# Tuning a minibinder against the transcriptional regulator MraZ

The starting design was a 70-residue helical minibinder that laid two helices, and the loop between them, against strands of the transcriptional regulator MraZ from Desulfobacterales.

Target sequence: MFRSSSCHTIDDKGRLIIPARFRKVLKAEDDYGIVVSCKDGCIFAFTFTEWKAIEDRLKTAKTSTMQKFKRFFLGNACPLTCDKQDRVLIPQNLRTYAGINKEVVLVGVLDRFEIWAKEKWEQEQKAMEQELEREEVREEIASIGL

Starting binder sequence: NPPGYISPDQSWELDLELIGLVNANRGSSDERAERIWDLASDYQEARAQGAPGAELRRLARRVKDYVANH

Backbone model:
Amino acid sequence: MFRSSSCHTIDDKGRLIIPARFRKVLKAEDDYGIVVSCKDGCIFAFTFTEWKAIEDRLKTAKTSTMQKFKRFFLGNACPLTCDKQDRVLIPQNLRTYAGINKEVVLVGVLDRFEIWAKEKWEQEQKAMEQELEREEVREEIASIGL
Amino acid sequence: NPPGYISPDQSWELDLELIGLVNANRGSSDERAERIWDLASDYQEARAQGAPGAELRRLARRVKDYVANH
């Protein structure tokens, strides 16, 4: 599973080093690549195994809203592989969507990791602190013992 | 389908094919492995920018030709 956060830079060509802690997850699944797409103002990154599970779940989604989501999320999806220096080339359209120029934060969220523009990550942290004050949100979090 | 059209399913399969070539050649010399990765990356960037299917096939052919001839 992908864990913790770290700060990195994307180079002028759009290459991003995959940190060793995330490469360990990829190697444990016998993968040298990820599938990326965009959601929530950032880039989502999955192992090929988890991506197949996502596809299987999406196959059964039938509502109009879910058909629009499938088009967006699957349509922007791109499989990537690492070079010998453990970098992946992040497609320009995904960098534009996420507002990424140079500085990024890579955040492990167990079954995926996320790539955030550094400034957007800082804004997201502040927005979540405000969201955590809402009663509905507090109740949901309490349901898992926190 | 018009000449040069690539359906979404066909482009995903081509993506995976090229990634397979990169991975299969990861153990070769650093120069060869990096060149193959660079050529596959050209395809990937063009795909992400909405390049026509004819261009995508041309870029994919460059990867395959390099692998076959070097």

All structures and effects on binding described here were computed, not measured, with each outcome reflecting how a predicted interface was rated.

On the binder's first helix, W12 rested against the target's V35, W51, A77 and P79. Binder residues D15, L16 and I19 gathered around target P79, while V22 and N23 met target T81. From the connecting loop, R26 hydrogen-bonded to target T81 and the backbone of C82.

On the second helix, D30 formed a salt bridge with target K84, and W37 lay among the target's R15, C82, D83, V88 and L89. Farther along, binder Q44 sat against target C78 and L80, and binder A48 against target P91. This design served as the current lead when the trials began.

## The second helix and the connecting loop

Trial 1 made the binder replacement E45→D, which ranked worse than the starting design. The glutamate had only grazed the target around L89, P91 and Q92, yet with aspartate the binder could no longer be placed reliably. Both side chains are negative, so the shorter reach or aspartate's lower preference for helices may have mattered.

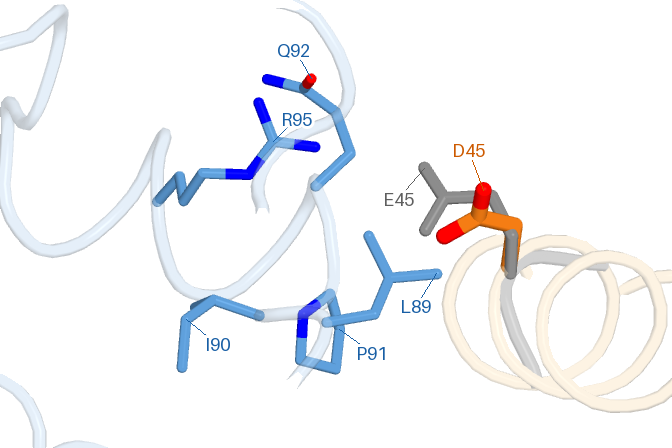
E45→D beside target L89, P91 and Q92, with the old side chain in gray, the new one in orange and the target's residues in blue. Throughout, dashed lines are the polar contacts of just the one model drawn; some don't hold up in repeat predictions, and the text doesn't count them.

In trial 2, Q44→R was predicted to be harmful. The glutamine had lain against target C78 and L80 and hydrogen-bonded to the backbone of P79. The arginine variant gave no dependable model of the complex. A longer, charged side chain plausibly fitted poorly against this largely nonpolar patch.

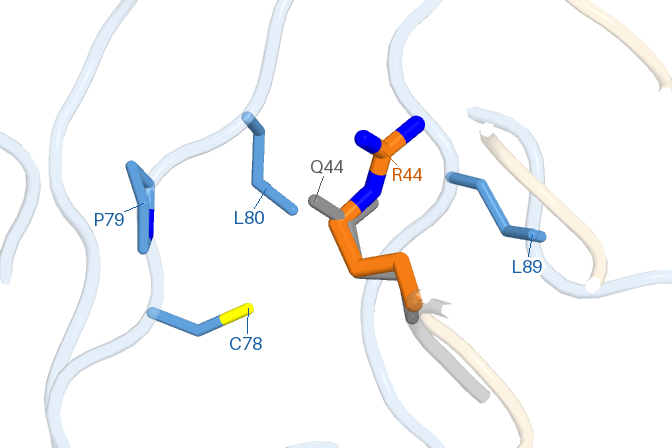
Q44→R with target C78, P79, L80 and L89.

Trial 3, R26→W, scored far below the current lead. The arginine had hydrogen-bonded to target T81 and the backbone of C82, and with tryptophan the binder's position became uncertain. A rigid ring probably could not stand in for a flexible side chain tipped with several hydrogen-bond donors.

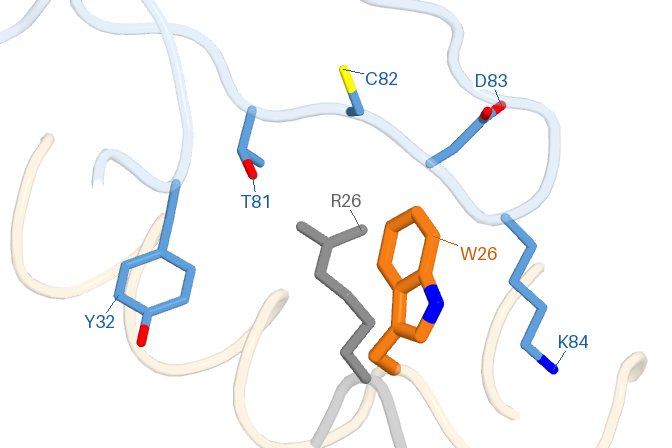
R26→W near target Y32 and the stretch from T81 to K84.

Trial 4 combined D38→W, S41→T and A48→S, and ranked better. Binder D38 had lacked a stable contact, whereas the tryptophan lay against target K13 and R15, whose long, positive side chains suit an aromatic ring. The threonine settled against target L89, which the serine had only brushed. Binder position 48 stayed on target P91, and binder D30 stopped packing against target K84 but kept its salt bridge. The added packing may explain the gain, though no replacement was tested alone. All three were carried forward.

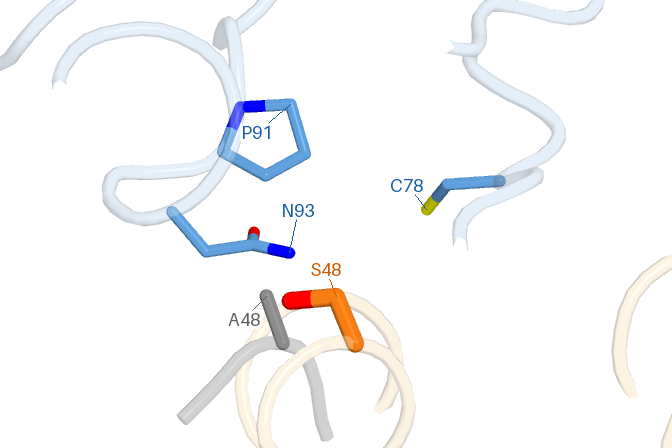
A48→S with target C78, P91 and N93.

## The first helix and its neighbours

In trial 5, W12→I, L16→I and W37→K together were expected to hurt greatly. Binder W12 had covered the target patch around V35 and W51, binder L16 had touched target P79, and binder W37 had combined broad packing with a hydrogen bond to the backbone of target T81. No trustworthy arrangement emerged for the variant. The loss of two large rings was a likely cause, but the replacements' shares could not be separated.

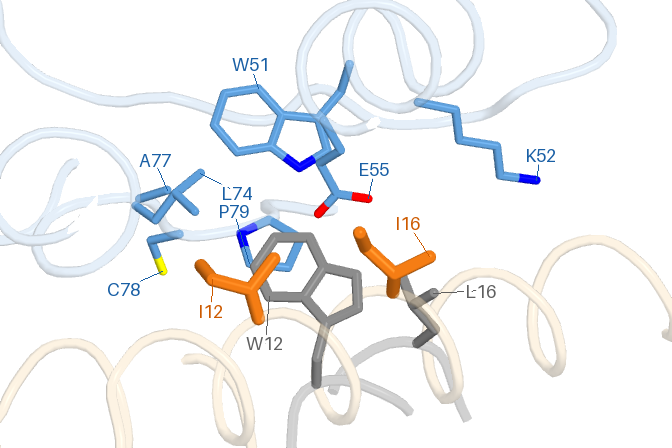
W12→I and L16→I near target W51, A77 and P79.

Trial 6 paired V22→Q with N23→M and was far inferior by the score. In the current lead, the valine leaned on target T81, while the asparagine hydrogen-bonded to it and touched target Y32. The variant could not be positioned with confidence. Threonine offers both a methyl and a hydroxyl, and swapping the polar and nonpolar character of its partners may have spoiled that match.

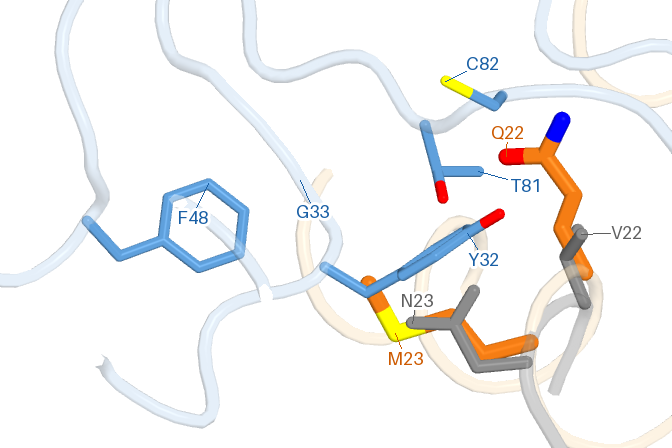
V22→Q and N23→M with target Y32, F48 and T81.

Trial 7 introduced N23→E, R26→V and D30→F, and ranked far worse. Binder N23 and R26 had supplied hydrogen bonds to the target between T81 and K84, and binder D30 had paired with target K84. Valine and phenylalanine side chains can make neither kind of interaction, which may be why the prediction settled on no clear placement.

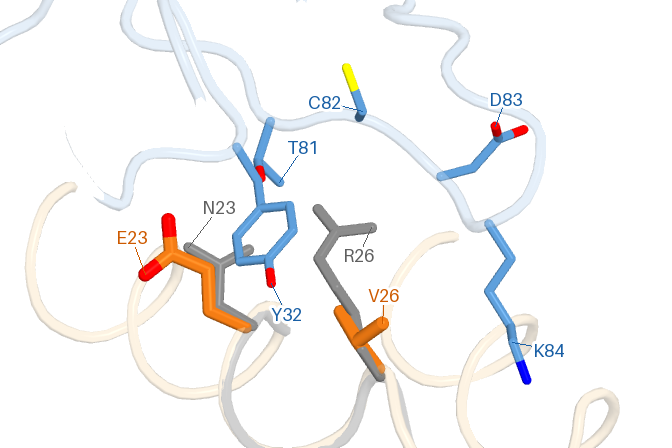
R26→V and N23→E, laid onto the earlier design's pose, with target Y32 and T81 to K84.

With I6→M and S11→A, trial 8 scored above the current lead. Neither position held a consistent contact with the target before or after, and binder W12 and R47 both lost contact with target A77, so the contacts did not explain the gain. Alanine may have steadied the first helix, though its effect was not isolated. Both replacements were kept.

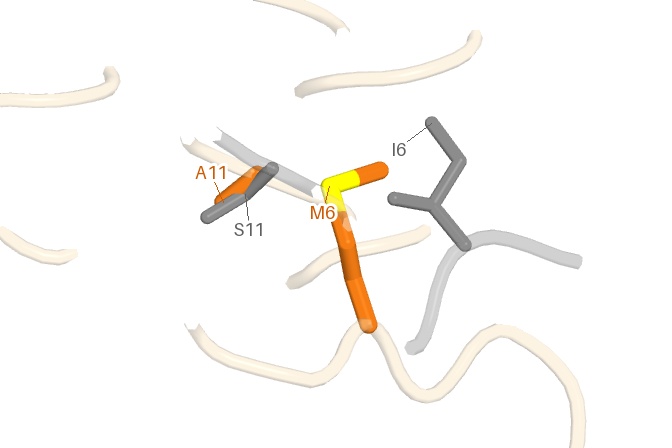
I6→M and S11→A, with no target residue close enough to be drawn.

The replacements of trial 9, W12→F and Q44→N, were predicted to be very harmful. The tryptophan had rested on target V35, W51 and P79, while in this lead the glutamine only skimmed target P79 to T81. Each replacement kept the general chemistry in a smaller side chain, yet the modelled complex became unreliable. Size therefore seemed to matter at one or both positions.

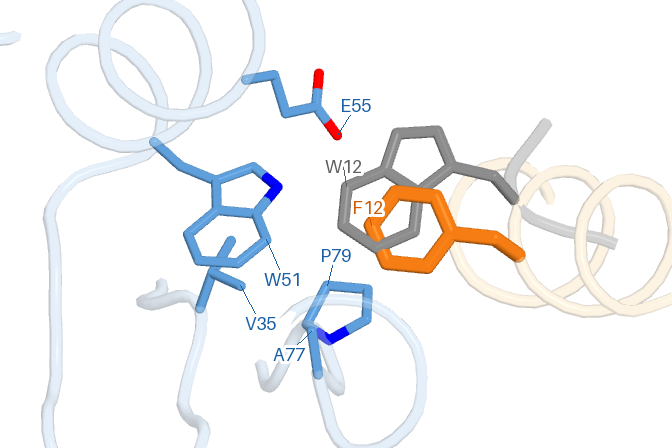
W12→F with target V35, W51, A77 and P79.

Trial 10 made the single replacement D15→Q and ranked far better. The aspartate had simply rested against target P79, whereas glutamine kept that contact and added a hydrogen bond to the proline's backbone. Its amide can donate to a backbone carbonyl, which a charged aspartate cannot, and this probably contributed. Elsewhere, binder W12 regained target A77 and binder Q44 settled onto target C78 and L80, while binder S48 eased away from target P91. The variant became the current lead.

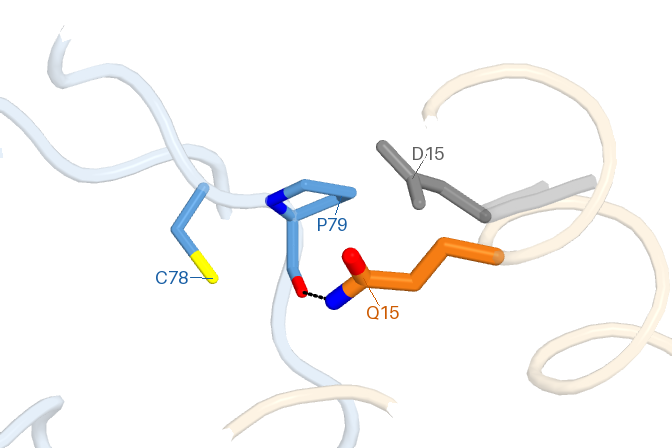
D15→Q beside target C78 and P79.

## The far end of the second helix

Trial 11, Q44→M with E45→S, was inferior by the score. Methionine kept the contacts with target C78 and L80 and spread onto L89 and P91, but gave up glutamine's hydrogen bond to the L89 backbone. Serine hardly reached target L89 and lacked glutamate's bond to the backbone of target Q92. Binder R47 also lost a bond to the backbone of target A77, which it had regained in this lead. Extra nonpolar contact apparently did not make up for these losses.

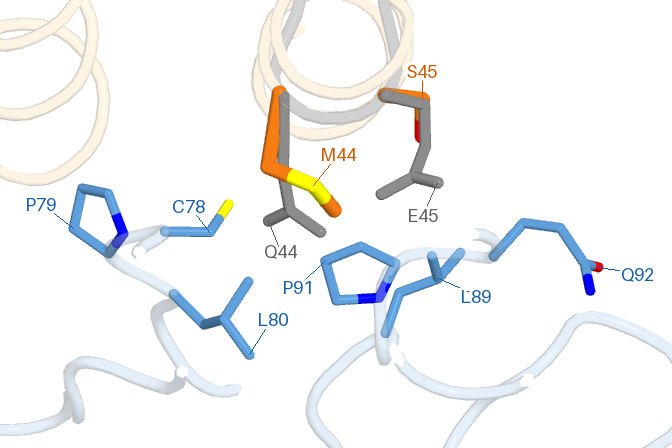
Q44→M and E45→S with target C78, L80, L89, P91 and Q92.

Trial 12 tested Q44→N alone, and it scored below the current lead. The shorter amide bonded to the backbone of target P79 instead of L89 and no longer lay against C78 and L80. New salt bridges joined binder R26 to target D86 and binder E34 to target R15, but other contacts fell away, including that of binder W37 with target V88. Glutamine's extra methylene seemed to let it pack and hydrogen-bond at once.

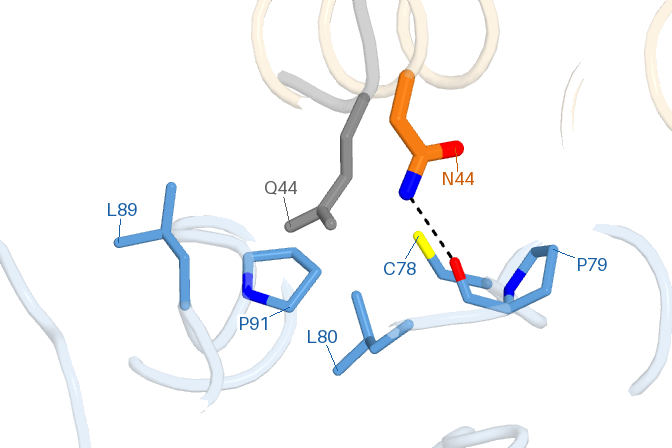
Q44→N among target C78, P79, L80 and L89.

In trial 13, E45→L plus R47→N was expected to hurt. Leucine stayed against target L89 but could not bond to the Q92 backbone, and asparagine did not maintain arginine's bond to the backbone of target A77. Smaller packing shifts elsewhere went both ways. Either missing hydrogen bond could have accounted for the drop.

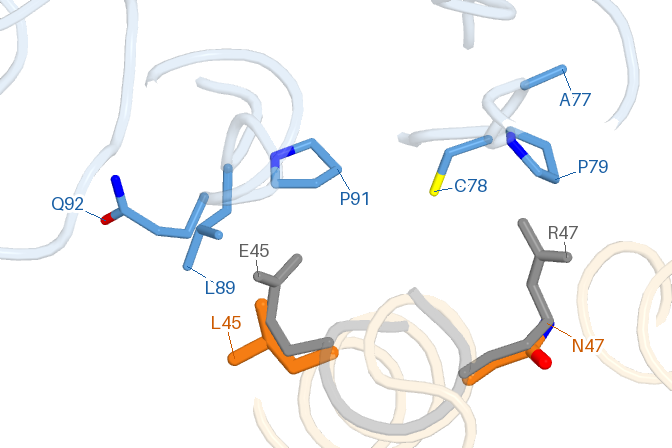
E45→L and R47→N with target A77, L89 and Q92.

Trial 14 brought together Q15→I, Q44→A and S48→A, and scored far below the current lead. Isoleucine still touched target P79 but made no hydrogen bond. Binder A44 scarcely reached target C78, leaving L80 and the L89 backbone without their former partner, while binder position 48 was marginal before and after. Removing both glutamine amides was the most plausible explanation.

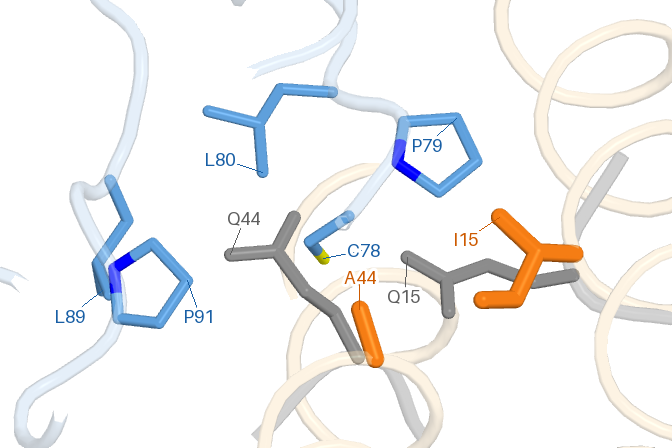
Q44→A and Q15→I near target C78, P79, L80 and L89.

## Along the target's strands

In trial 15, I19→V with R26→L ranked worse. Valine kept target T81 and picked up F48, but let go of P79 and L80. Leucine lay against target D83 and K84, without arginine's hydrogen bonds to T81 and the backbone of C82 and D83. Together with trial 3, this suggested that binder position 26 needed polar reach, although the valine may have shared the blame.

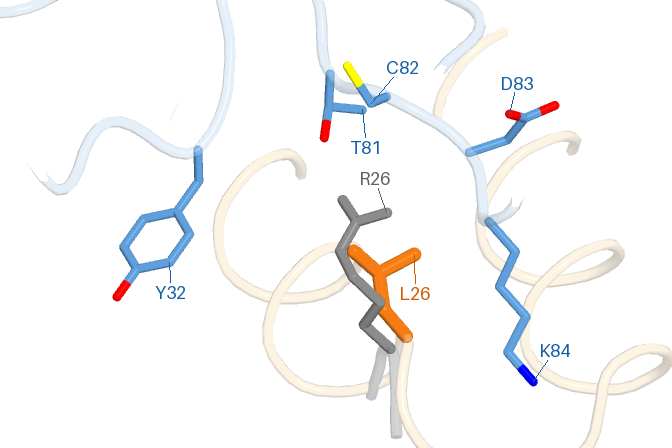
R26→L with target Y32, T81, C82, D83 and K84.

Trial 16 combined Q15→H, I19→M and E45→Q, and was predicted to be very harmful. Histidine preserved the bond to the backbone of target P79, and methionine kept isoleucine's contacts while adding target F48. The visible losses were the hydrogen bonds from binder position 45 to target Q92 and from binder R26 to target T81. These modest changes did not fully explain so large a drop.

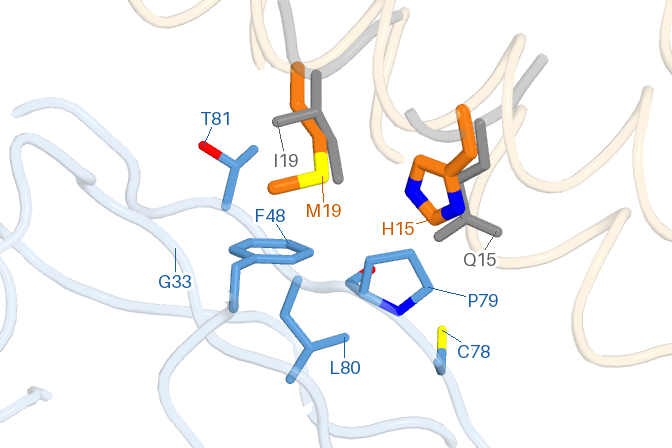
I19→M and Q15→H with target F48, P79, L80 and T81.

On its own, Q15→V in trial 17 was inferior by the score. Like the aspartate and isoleucine seen earlier at this position, valine touched target P79 without bonding to its backbone. Binder Q44 also lost its hold on target L80 and the L89 backbone. As in trial 10, the two positions shifted together, which suggested that binder Q15 helped seat Q44.

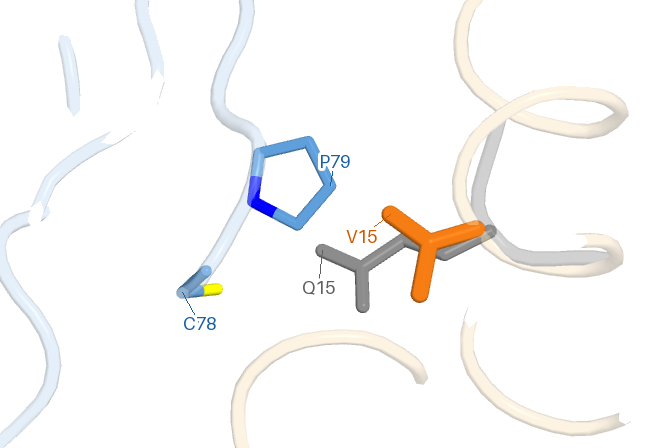
Q15→V beside target C78 and P79.

Trial 18 made the replacements I19→V, N23→M and S29→G, and ranked far worse. Valine traded target L80 for F48, methionine touched target T81 without asparagine's hydrogen bond, and glycine gave up a faint contact with target K84. Binder V22 also lost its packing on target T81, and binder R26 and S28 lost bonds to target T81 and K84, respectively. The network around the loop appeared to loosen, perhaps aided by glycine's flexibility.

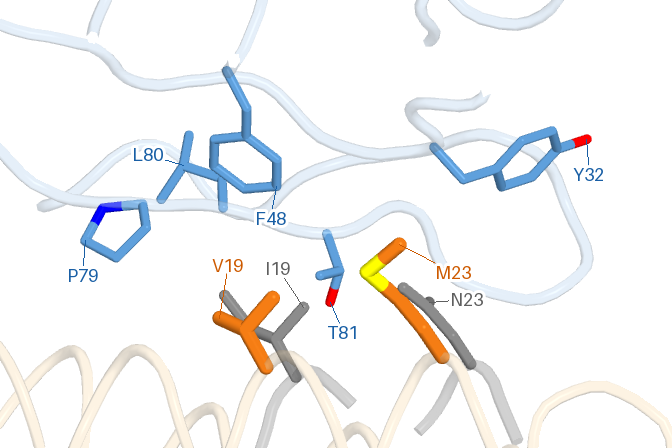
I19→V and N23→M with target Y32, F48, P79, L80 and T81.

In trial 19, E45→Y scored below the current lead. Glutamate had lain against target L89 and bonded to the Q92 backbone, whereas tyrosine found no lasting partner. Binder W37 and W38 also slipped off target V88 and L89, respectively. Since aspartate had ranked worse too, the position seemed to favor glutamate's combination of length and charge.

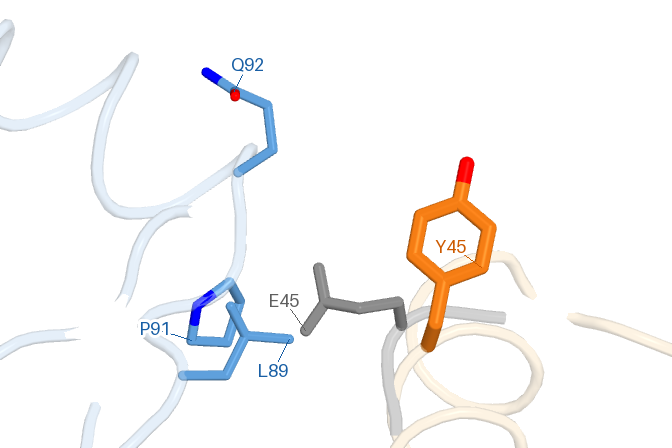
E45→Y near target L89, P91 and Q92.

## The interface as a whole

The best design overall came from trial 10 and ranked far better than the start. It carried I6→M, S11→A, D15→Q, D38→W, S41→T and A48→S.

Final binder sequence: NPPGYMSPDQAWELQLELIGLVNANRGSSDERAERIWWLATDYQEARSQGAPGAELRRLARRVKDYVANH

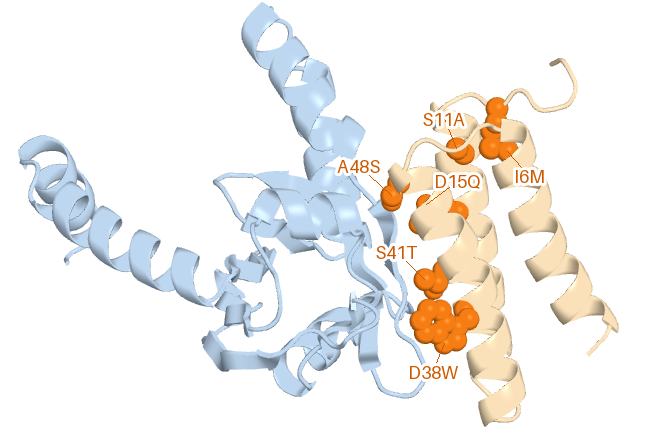
The whole final complex, with the target in pale blue, the binder in pale orange and the side chains that differ from the start as orange spheres.

The predictions favored a binder that combined large aromatic side chains with hydrogen bonds to the target's exposed backbone. Binder W12 covered the patch at target V35 and W51, binder I19 lay along target P79 to T81, and binder W37 sat among target R15, C82, V88 and L89. Binder W38 and T41 extended the packing over target K13, R15 and L89. The evidence for each of these came only from contacts and grouped replacements.

Single replacements gave clearer support for long polar side chains. The predictions favored glutamine at binder position 15 for the backbone of target P79, arginine at 26 for target T81 to D83, glutamine at 44 for target C78, L80 and the L89 backbone, and glutamate at 45 for target L89 and Q92. Designs that kept binder N23 on target T81 also ranked above those that replaced it.

The changes to avoid, by these predictions, were shrinking binder W12 or W37, shortening the polar side chains at binder positions 44 and 45, putting arginine at 44, and exchanging hydrogen-bonding side chains for nonpolar or aromatic ones, even when the newcomer touched more of the target.